Student: The target is TusC, a sulfurtransferase complex subunit from Gammaproteobacteria: MRKKILLVSRHAPYGSSLAREAIDAALAAAIYDQDLSILFMDDGIFQLLKNQNAQEIQQKDIGSVLSALTYYDIEKIYLHKESLAQRQIALNELIIEDLYELNNTEVASLLNQQDQILSF

The starting design is a 78-residue minibinder: SERARARRVRAVAARILDILSRSTDDETRRNLFNLLLIVLEDNRADDATRRYALDSLAANPGLPDYARRFRRFWARQR

Backbone model:
């Protein structure tokens, strides 16, 4: 039976690469034979912002989360609706278009369905 | 090959351990440790890789509880 594993990205990429590195390591480790999903919430939604000014971010590997998601064909990509609203970010500002927007109740349901939850 | 698989498991474990050693956030540390255990169990890591992981945790004075928990985890699998 495949384990249901949810990766939760909650930290912005600014100032440290550790949250991004942890997500990448988790994807590399967990993708084989697992039912893997990823949820972006809180400041983790900043991991998905389109880079409108590369000089401000100066991270050639900001797309490493996107690159990893694409490389491993991750299909269950979730986004916390209230986190976007609180930060006044529109969906069209994100680098991923094919994702599922979840409200607070749906996030709670998603979390309750998982065998393992790994937050970064 | 089995050698190639073992090297990949070792490399992923080393990456997790490196990130863990540089983290100052308790939540991130806990989740990385849990990820390490998942990787080692699901990939049936050899004793050399498990020893490497234990030694890395034990060498870090900020992670003594994780070294103790890892030792118990390993004992249960023997």
């Amino acid at each position: 039976m495949r384990k249901k594993i949810l990766l939760v990205s909650r930290h912005a990429p600014y100032g440290s690469s550790l949250a991004r590195e942890a997500i990448d390591a988790a994807l590399a480790a967990a993708i084989y034979d697992q039912d893997l999903s990823i949820l972006f919430m809180d400041d983790g939604i900043f991991q998905l912002l389109k880079n409108q000014n590369a000089q401000e971010i100066q991270q050639k590997d900001i797309g490493s989360v996107l690159s990893a998601l694409t490389y491993y064909d991750i299909e269950k990509i979730y986004l916390h609706k209230e986190s976007l609203a609180q930060r006044q970010i529109a969906l069209n500002e994100l680098i991923i278009e094919d994702l599922y927007e979840l409200n607070n109740t749906e996030v709670a349901s998603l979390l309750n369905q998982q065998d393992q939850i790994l937050s970064f | 090959s089995e050698r190639a698989r073992a090297r990949r498991v070792r490399a992923v474990a080393a990456r997790i351990l490196d990130i863990l050693s540089r983290s100052t956030d308790d939540e991130t540390r806990r989740n990385l440790f849990n990820l390490l255990l998942i990787v080692l169990e699901d990939n049936r890591a050899d004793d050399a890789t498990r020893r490497y992981a234990l030694d890395s945790l034990a060498a870090n004075p900020g992670l003594p509880d994780y070294a103790r928990r890892f030792r118990r985890f390993w004992a249960r699998q023997r």

What is the site like?

Tutor: It combines a helical stretch of the target, including Leu18, Glu21 and several alanines, with strand residues Ile5 and Gln116 through Phe120, plus nearby loops. All structures and effects on binding here are computed, not measured.

Student: Is the effect of Arg22→Glu, in the binder's first helix, positive, negative or null?

Tutor: Negative, by prediction, so the starting design remains the current lead. Neither can be placed reliably on the target, so contacts offer no explanation.

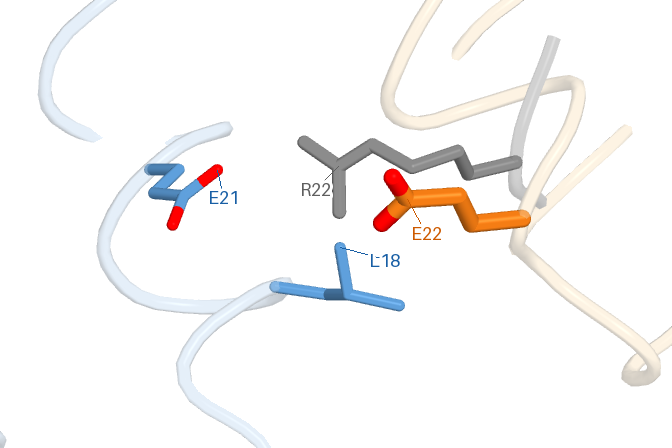
Arg22→Glu is shown near target Leu18 and Glu21, with the old side chain gray, the new one orange and target residues blue. Each close-up shows one of several predicted models, with close polar atoms joined by dashes; some don't hold up in repeat predictions, and the text doesn't count them.

Student: Would Val12→His, in the same helix, be preferred over the current lead?

Tutor: Yes, it is predicted to bind far better and becomes the current lead. The binder now takes a defined position, with His12 resting on target Ala28, Ala29 and Tyr32 and hydrogen-bonding to that tyrosine. Its flat ring may suit the shallow surface that alanines leave.

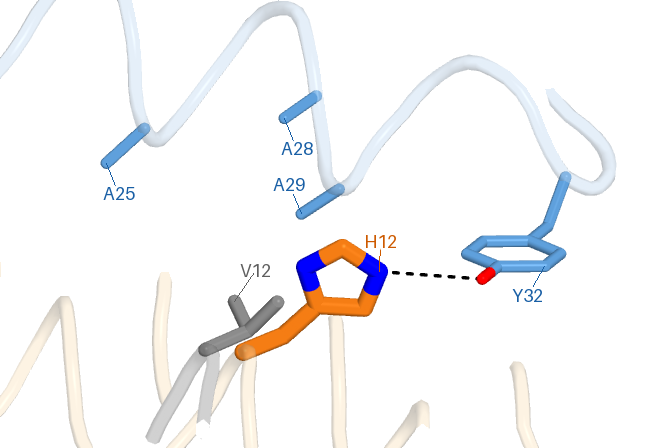
Val12→His is shown with target Ala25, Ala28, Ala29 and Tyr32.

Student: Is Leu35→Met, in the second helix, a gain-of-affinity mutation?

Tutor: No, predicted affinity falls sharply. Leu35 sits against target Ala26 and Leu118, bridging helix and strand, whereas the methionine candidate has no dependable placement. Branched leucine probably fits there better than a longer, flexible chain.

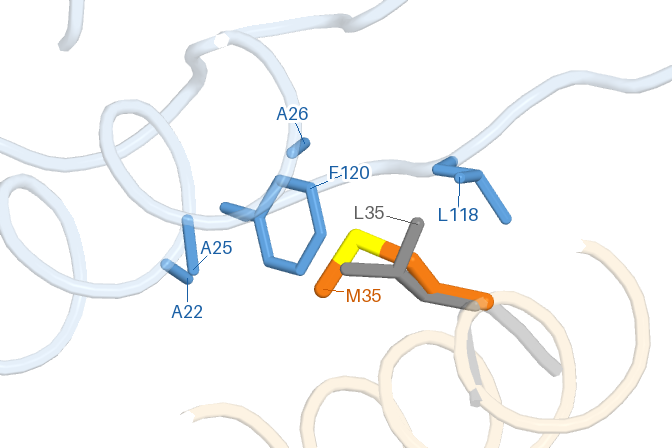
Leu35→Met is shown with target Ala22, Ala25, Ala26, Leu118 and Phe120.

Student: Does Ser23→Phe, in the loop between those helices, weaken or strengthen the grip?

Tutor: It greatly weakens the modelled grip. Serine only grazes target Leu18, while phenylalanine presses against it. Other contacts rearrange: binder Arg15 gains a salt bridge to target Asp24 and binder Thr28 meets Phe120, but binder Asn31 stops packing against Ser119 and binder Ile38 trades Leu118 for Ile5. The bulky ring may shift the binder unfavorably.

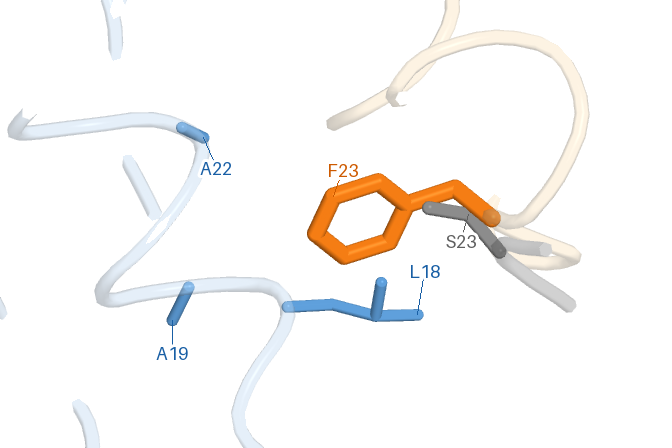
Ser23→Phe is shown with target Leu18, Ala19 and Ala22.

Student: How does Arg8→Ser + Arg22→Lys, both in the first helix, bind compared with the current lead?

Tutor: More weakly, the prediction says. Ser8 loses arginine's hydrogen bond to target Tyr32, and Lys22 still touches target Leu18 but lacks the salt bridge to Glu21. Binder Asp42 also loses its bridge to target Lys3. These losses may explain the decline, but this candidate cannot separate the two mutations.

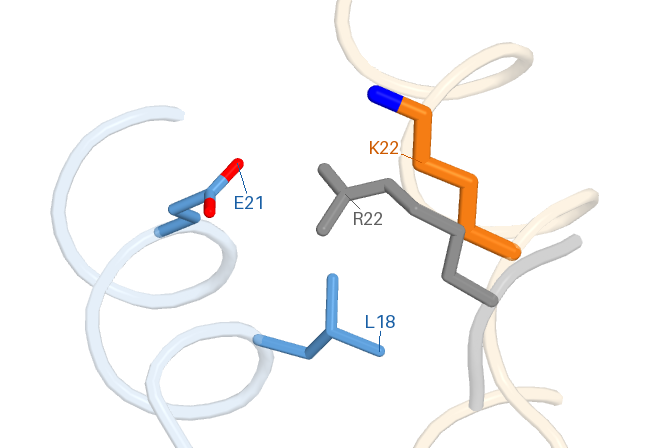
Arg22→Lys is shown with target Leu18 and Glu21.

Student: Is the effect of Asn31→His + Asp42→Ser, both in the second helix, positive, negative or null?

Tutor: Positive for predicted affinity, and both are carried forward. Like asparagine, His31 lies against target Leu118, Ser119 and Phe120, but its hydrogen bond goes to the backbone of Ile117 instead of Ser119. Ser42 keeps a hydrogen bond to target Gln34 and gives up the Lys3 salt bridge. The contacts do not clearly explain the gain, and neither mutation can take sole credit.

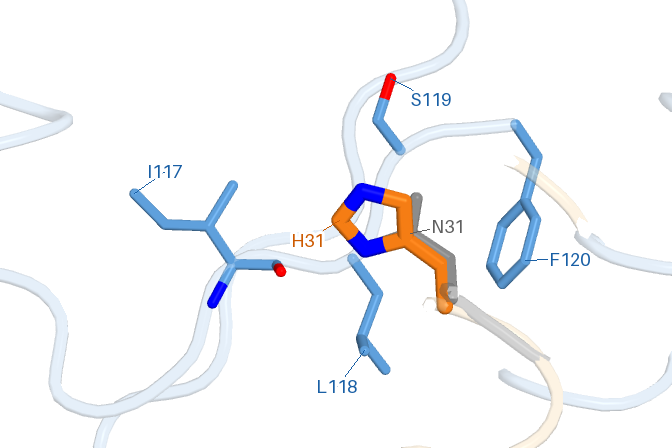
Asn31→His is shown with target Ile117, Leu118, Ser119 and Phe120.

Student: Would Leu35→Pro be preferred for engaging the target?

Tutor: No, the current lead is expected to bind far better. Leucine's contacts with target Ala26 and Leu118 give way to an uncertain binding position. Proline has less reach and lacks the backbone hydrogen a helix needs, so it may also distort the second helix.

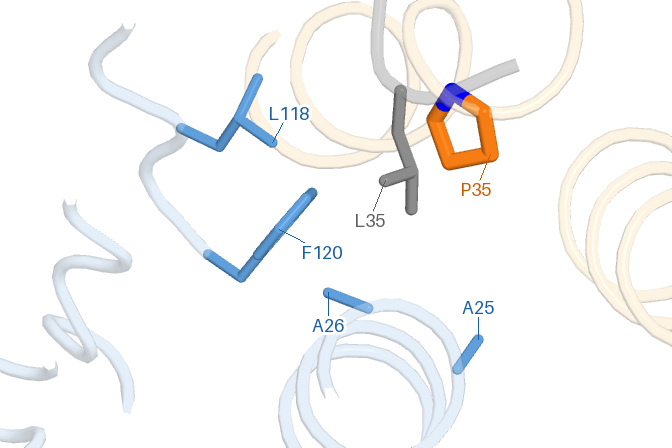
Leu35→Pro is overlaid on the earlier design's pose, with target Ala25, Ala26, Leu118 and Phe120.

Student: Is Asn34→Val, in the second helix, a gain-of-affinity mutation?

Tutor: Yes, computed affinity improves, making this the current lead. Asparagine hardly reaches target Leu118, whereas valine nestles against both Leu118 and Gln116. A nonpolar side chain plausibly suits the neighboring leucine better. The hydrogen bond from binder His31 also moves from the backbone of target Ile117 to that of Ser119.

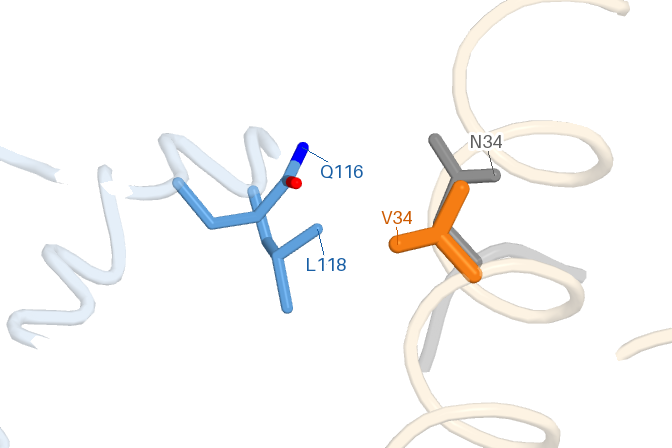
Asn34→Val is shown with target Gln116 and Leu118.

Student: Does His12→Leu weaken or strengthen the grip?

Tutor: It is predicted to weaken it greatly. In the current lead, His12 covers target Ala28 and Ala29, and leucine does too, so these contacts leave the drop unexplained.

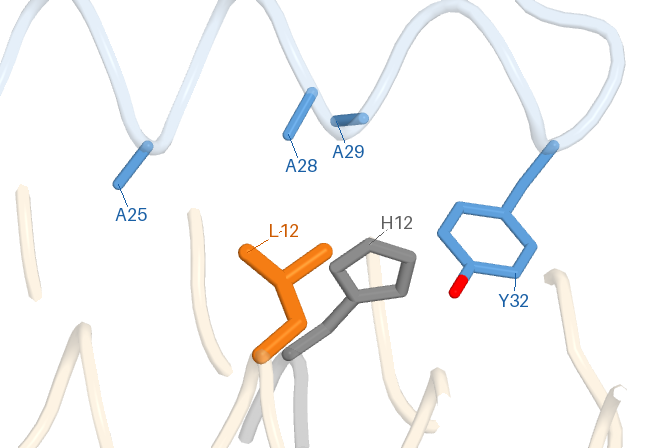
His12→Leu is shown with target Ala25, Ala28, Ala29 and Tyr32.

Student: How does the His12→Val candidate compare with the current lead?

Tutor: Its modelled binding is much weaker. Restoring the starting valine keeps contact with target Ala29 but loses Ala28. Since leucine reaches both and also fares poorly, histidine's shape or polarity seems to matter beyond reach alone.

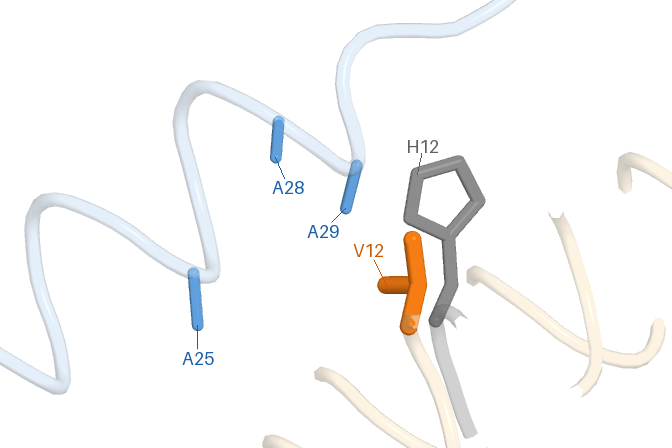
His12→Val is shown with target Ala25, Ala28 and Ala29.

Student: Is the effect of Arg22→Lys on its own positive, negative or null?

Tutor: Strongly negative, as computed. Both side chains lean on target Leu18, but only arginine forms the salt bridge with Glu21. Positive charge alone is apparently insufficient, and arginine's longer reach and broad tip may be what allow the pairing.

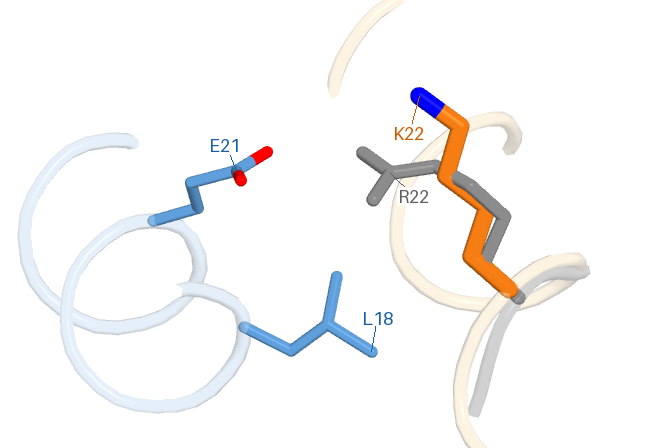
Arg22→Lys is shown beside target Leu18 and Glu21.

Student: Would His31→Trp be preferred over the current lead?

Tutor: No, the predictions favor the current lead by a wide margin. His31 fits against target Leu118, Ser119 and Phe120 and hydrogen-bonds to the Ser119 backbone. With tryptophan, no reliable arrangement emerges, perhaps because the double ring is too large so close to the strand.

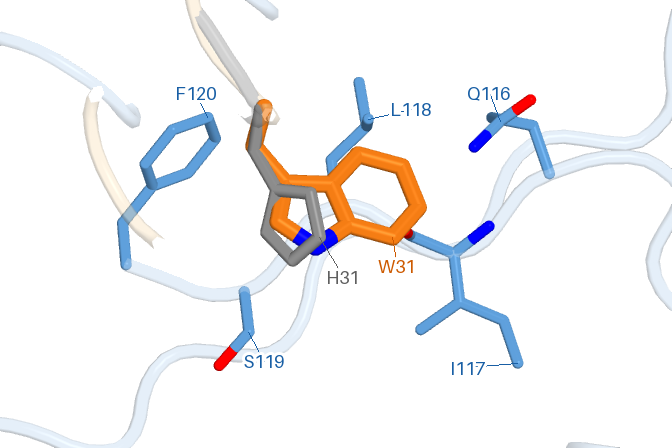
His31→Trp is overlaid on the earlier design's pose, with target Gln116 through Phe120.

Student: Is Ile19→Met, in the first helix, a gain-of-affinity mutation?

Tutor: No, it greatly reduces predicted affinity. Ile19 rests on target Glu21 and Ala22, while this candidate cannot be positioned with confidence. Compact, branched isoleucine may match that part of the target helix better.

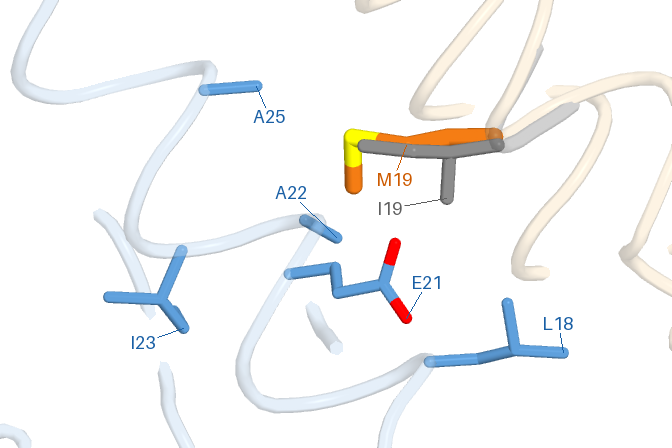
Ile19→Met is overlaid on the earlier design's pose, with target Leu18, Glu21, Ala22, Ile23 and Ala25.

Student: Does Thr28→Tyr, early in the second helix, weaken or strengthen the grip?

Tutor: The expected grip is far weaker. Threonine just brushes target Ser119 and Phe120. Tyrosine reaches target His11, Leu18, Ala19 and Phe120 and hydrogen-bonds to His11, but binder Leu32 loses contact with target Ala22. The ring may wedge the surfaces apart despite its added contacts.

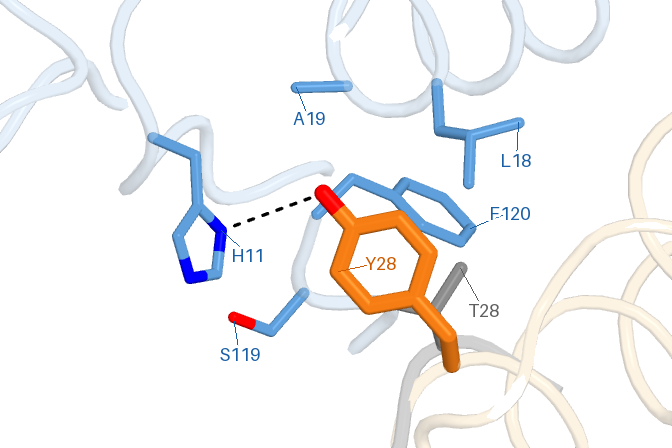
Thr28→Tyr is shown with target His11, Leu18, Ala19, Ser119 and Phe120.

Student: How does the His31→Ser candidate bind compared with the current lead?

Tutor: More tightly, by prediction, and it becomes the current lead. Serine no longer packs against target Ser119 but keeps the hydrogen bond to its backbone, along with the Leu118 and Phe120 contacts. Binder Glu27 now touches Ser119, and binder Arg30 hydrogen-bonds to the backbone of target Ile117. The smaller side chain may let its neighbors approach the strand.

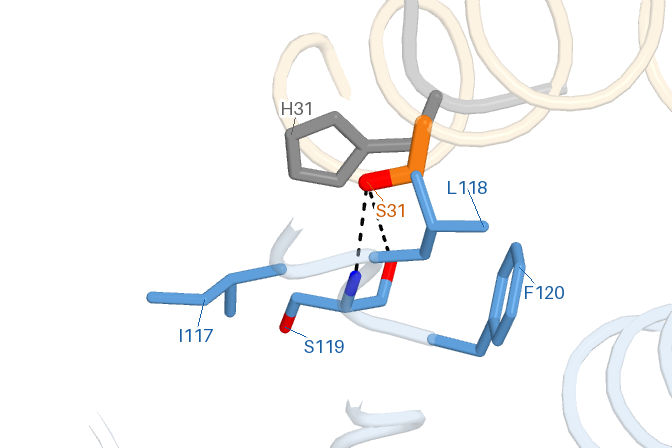
His31→Ser is shown with target Ile117, Leu118, Ser119 and Phe120.

Student: Is the effect of Ile38→Asn, in the second helix, positive, negative or null?

Tutor: Negative for modelled affinity. Isoleucine fits among target Ile5, Gln34 and Gln116, whereas asparagine offers only a hydrogen bond to Gln116. Binder Arg30 also loses its bond to target Ile117, and binder Val39 leaves target Ala29. The polar link apparently cannot replace the lost packing.

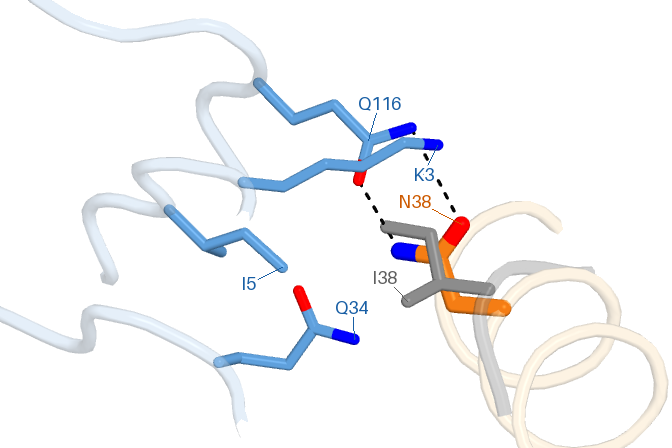
Ile38→Asn is shown with target Lys3, Ile5, Gln34 and Gln116.

Student: Would Ile19→Met + Asp25→Glu, in the first helix and the following loop, be preferred?

Tutor: No, the current lead is predicted to bind better. Met19 keeps target Glu21 and Ala22 and adds Leu18. Asp25 only skims target His11, while Glu25 forms a salt bridge with target Arg10. Binder Ser42 also gains a hydrogen bond to target Gln34. However, binder Arg22, Leu32 and Ile38 lose their packing against target Leu18, Ala22 and Gln34, respectively, which may outweigh the gains. Because Ile19→Met alone belongs to an earlier background, the share of Glu25 remains unclear.

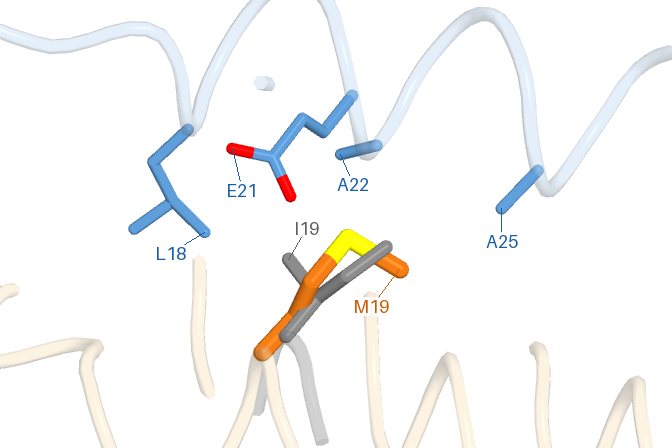
Ile19→Met is shown with target Leu18, Glu21, Ala22 and Ala25.

Student: Which candidate ranks best overall?

Tutor: The one carrying Val12→His + Asn31→Ser + Asn34→Val + Asp42→Ser relative to the start. It has a confidently modelled interface and is predicted to bind far better than the starting design.

Its sequence is: SERARARRVRAHAARILDILSRSTDDETRRSLFVLLLIVLESNRADDATRRYALDSLAANPGLPDYARRFRRFWARQR

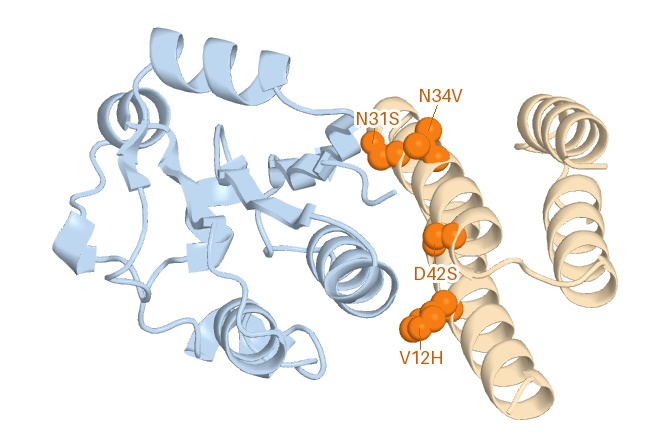
The whole final complex is shown with the target pale blue, the binder pale orange and side chains that differ from the start as orange spheres.

Student: What does this target want from a binder?

Tutor: The predictions favor two helices that together cover the target's alanine-rich helix and its final strand. On the binder's first helix, they favor histidine's ring at 12 over target Ala28 and Ala29, branched isoleucine at 19, and arginine at 22 to pair with target Glu21. On the second, they favor a small hydrogen-bonding serine at 31 beside the strand backbone, and nonpolar Val34, Leu35 and Ile38 against target Leu118, Ala26, Gln116 and Ile5. Binder Leu32 and Val39 add packing, though their separate importance is untested, as is that of Ser42.

The predictions disfavor large aromatics at binder positions 23, 28 and 31, proline at 35 and asparagine at 38. They also warn against seemingly mild swaps, namely lysine at 22 and methionine at 19 or 35, which suggests that this surface is sensitive to side-chain shape as well as charge and hydrophobicity.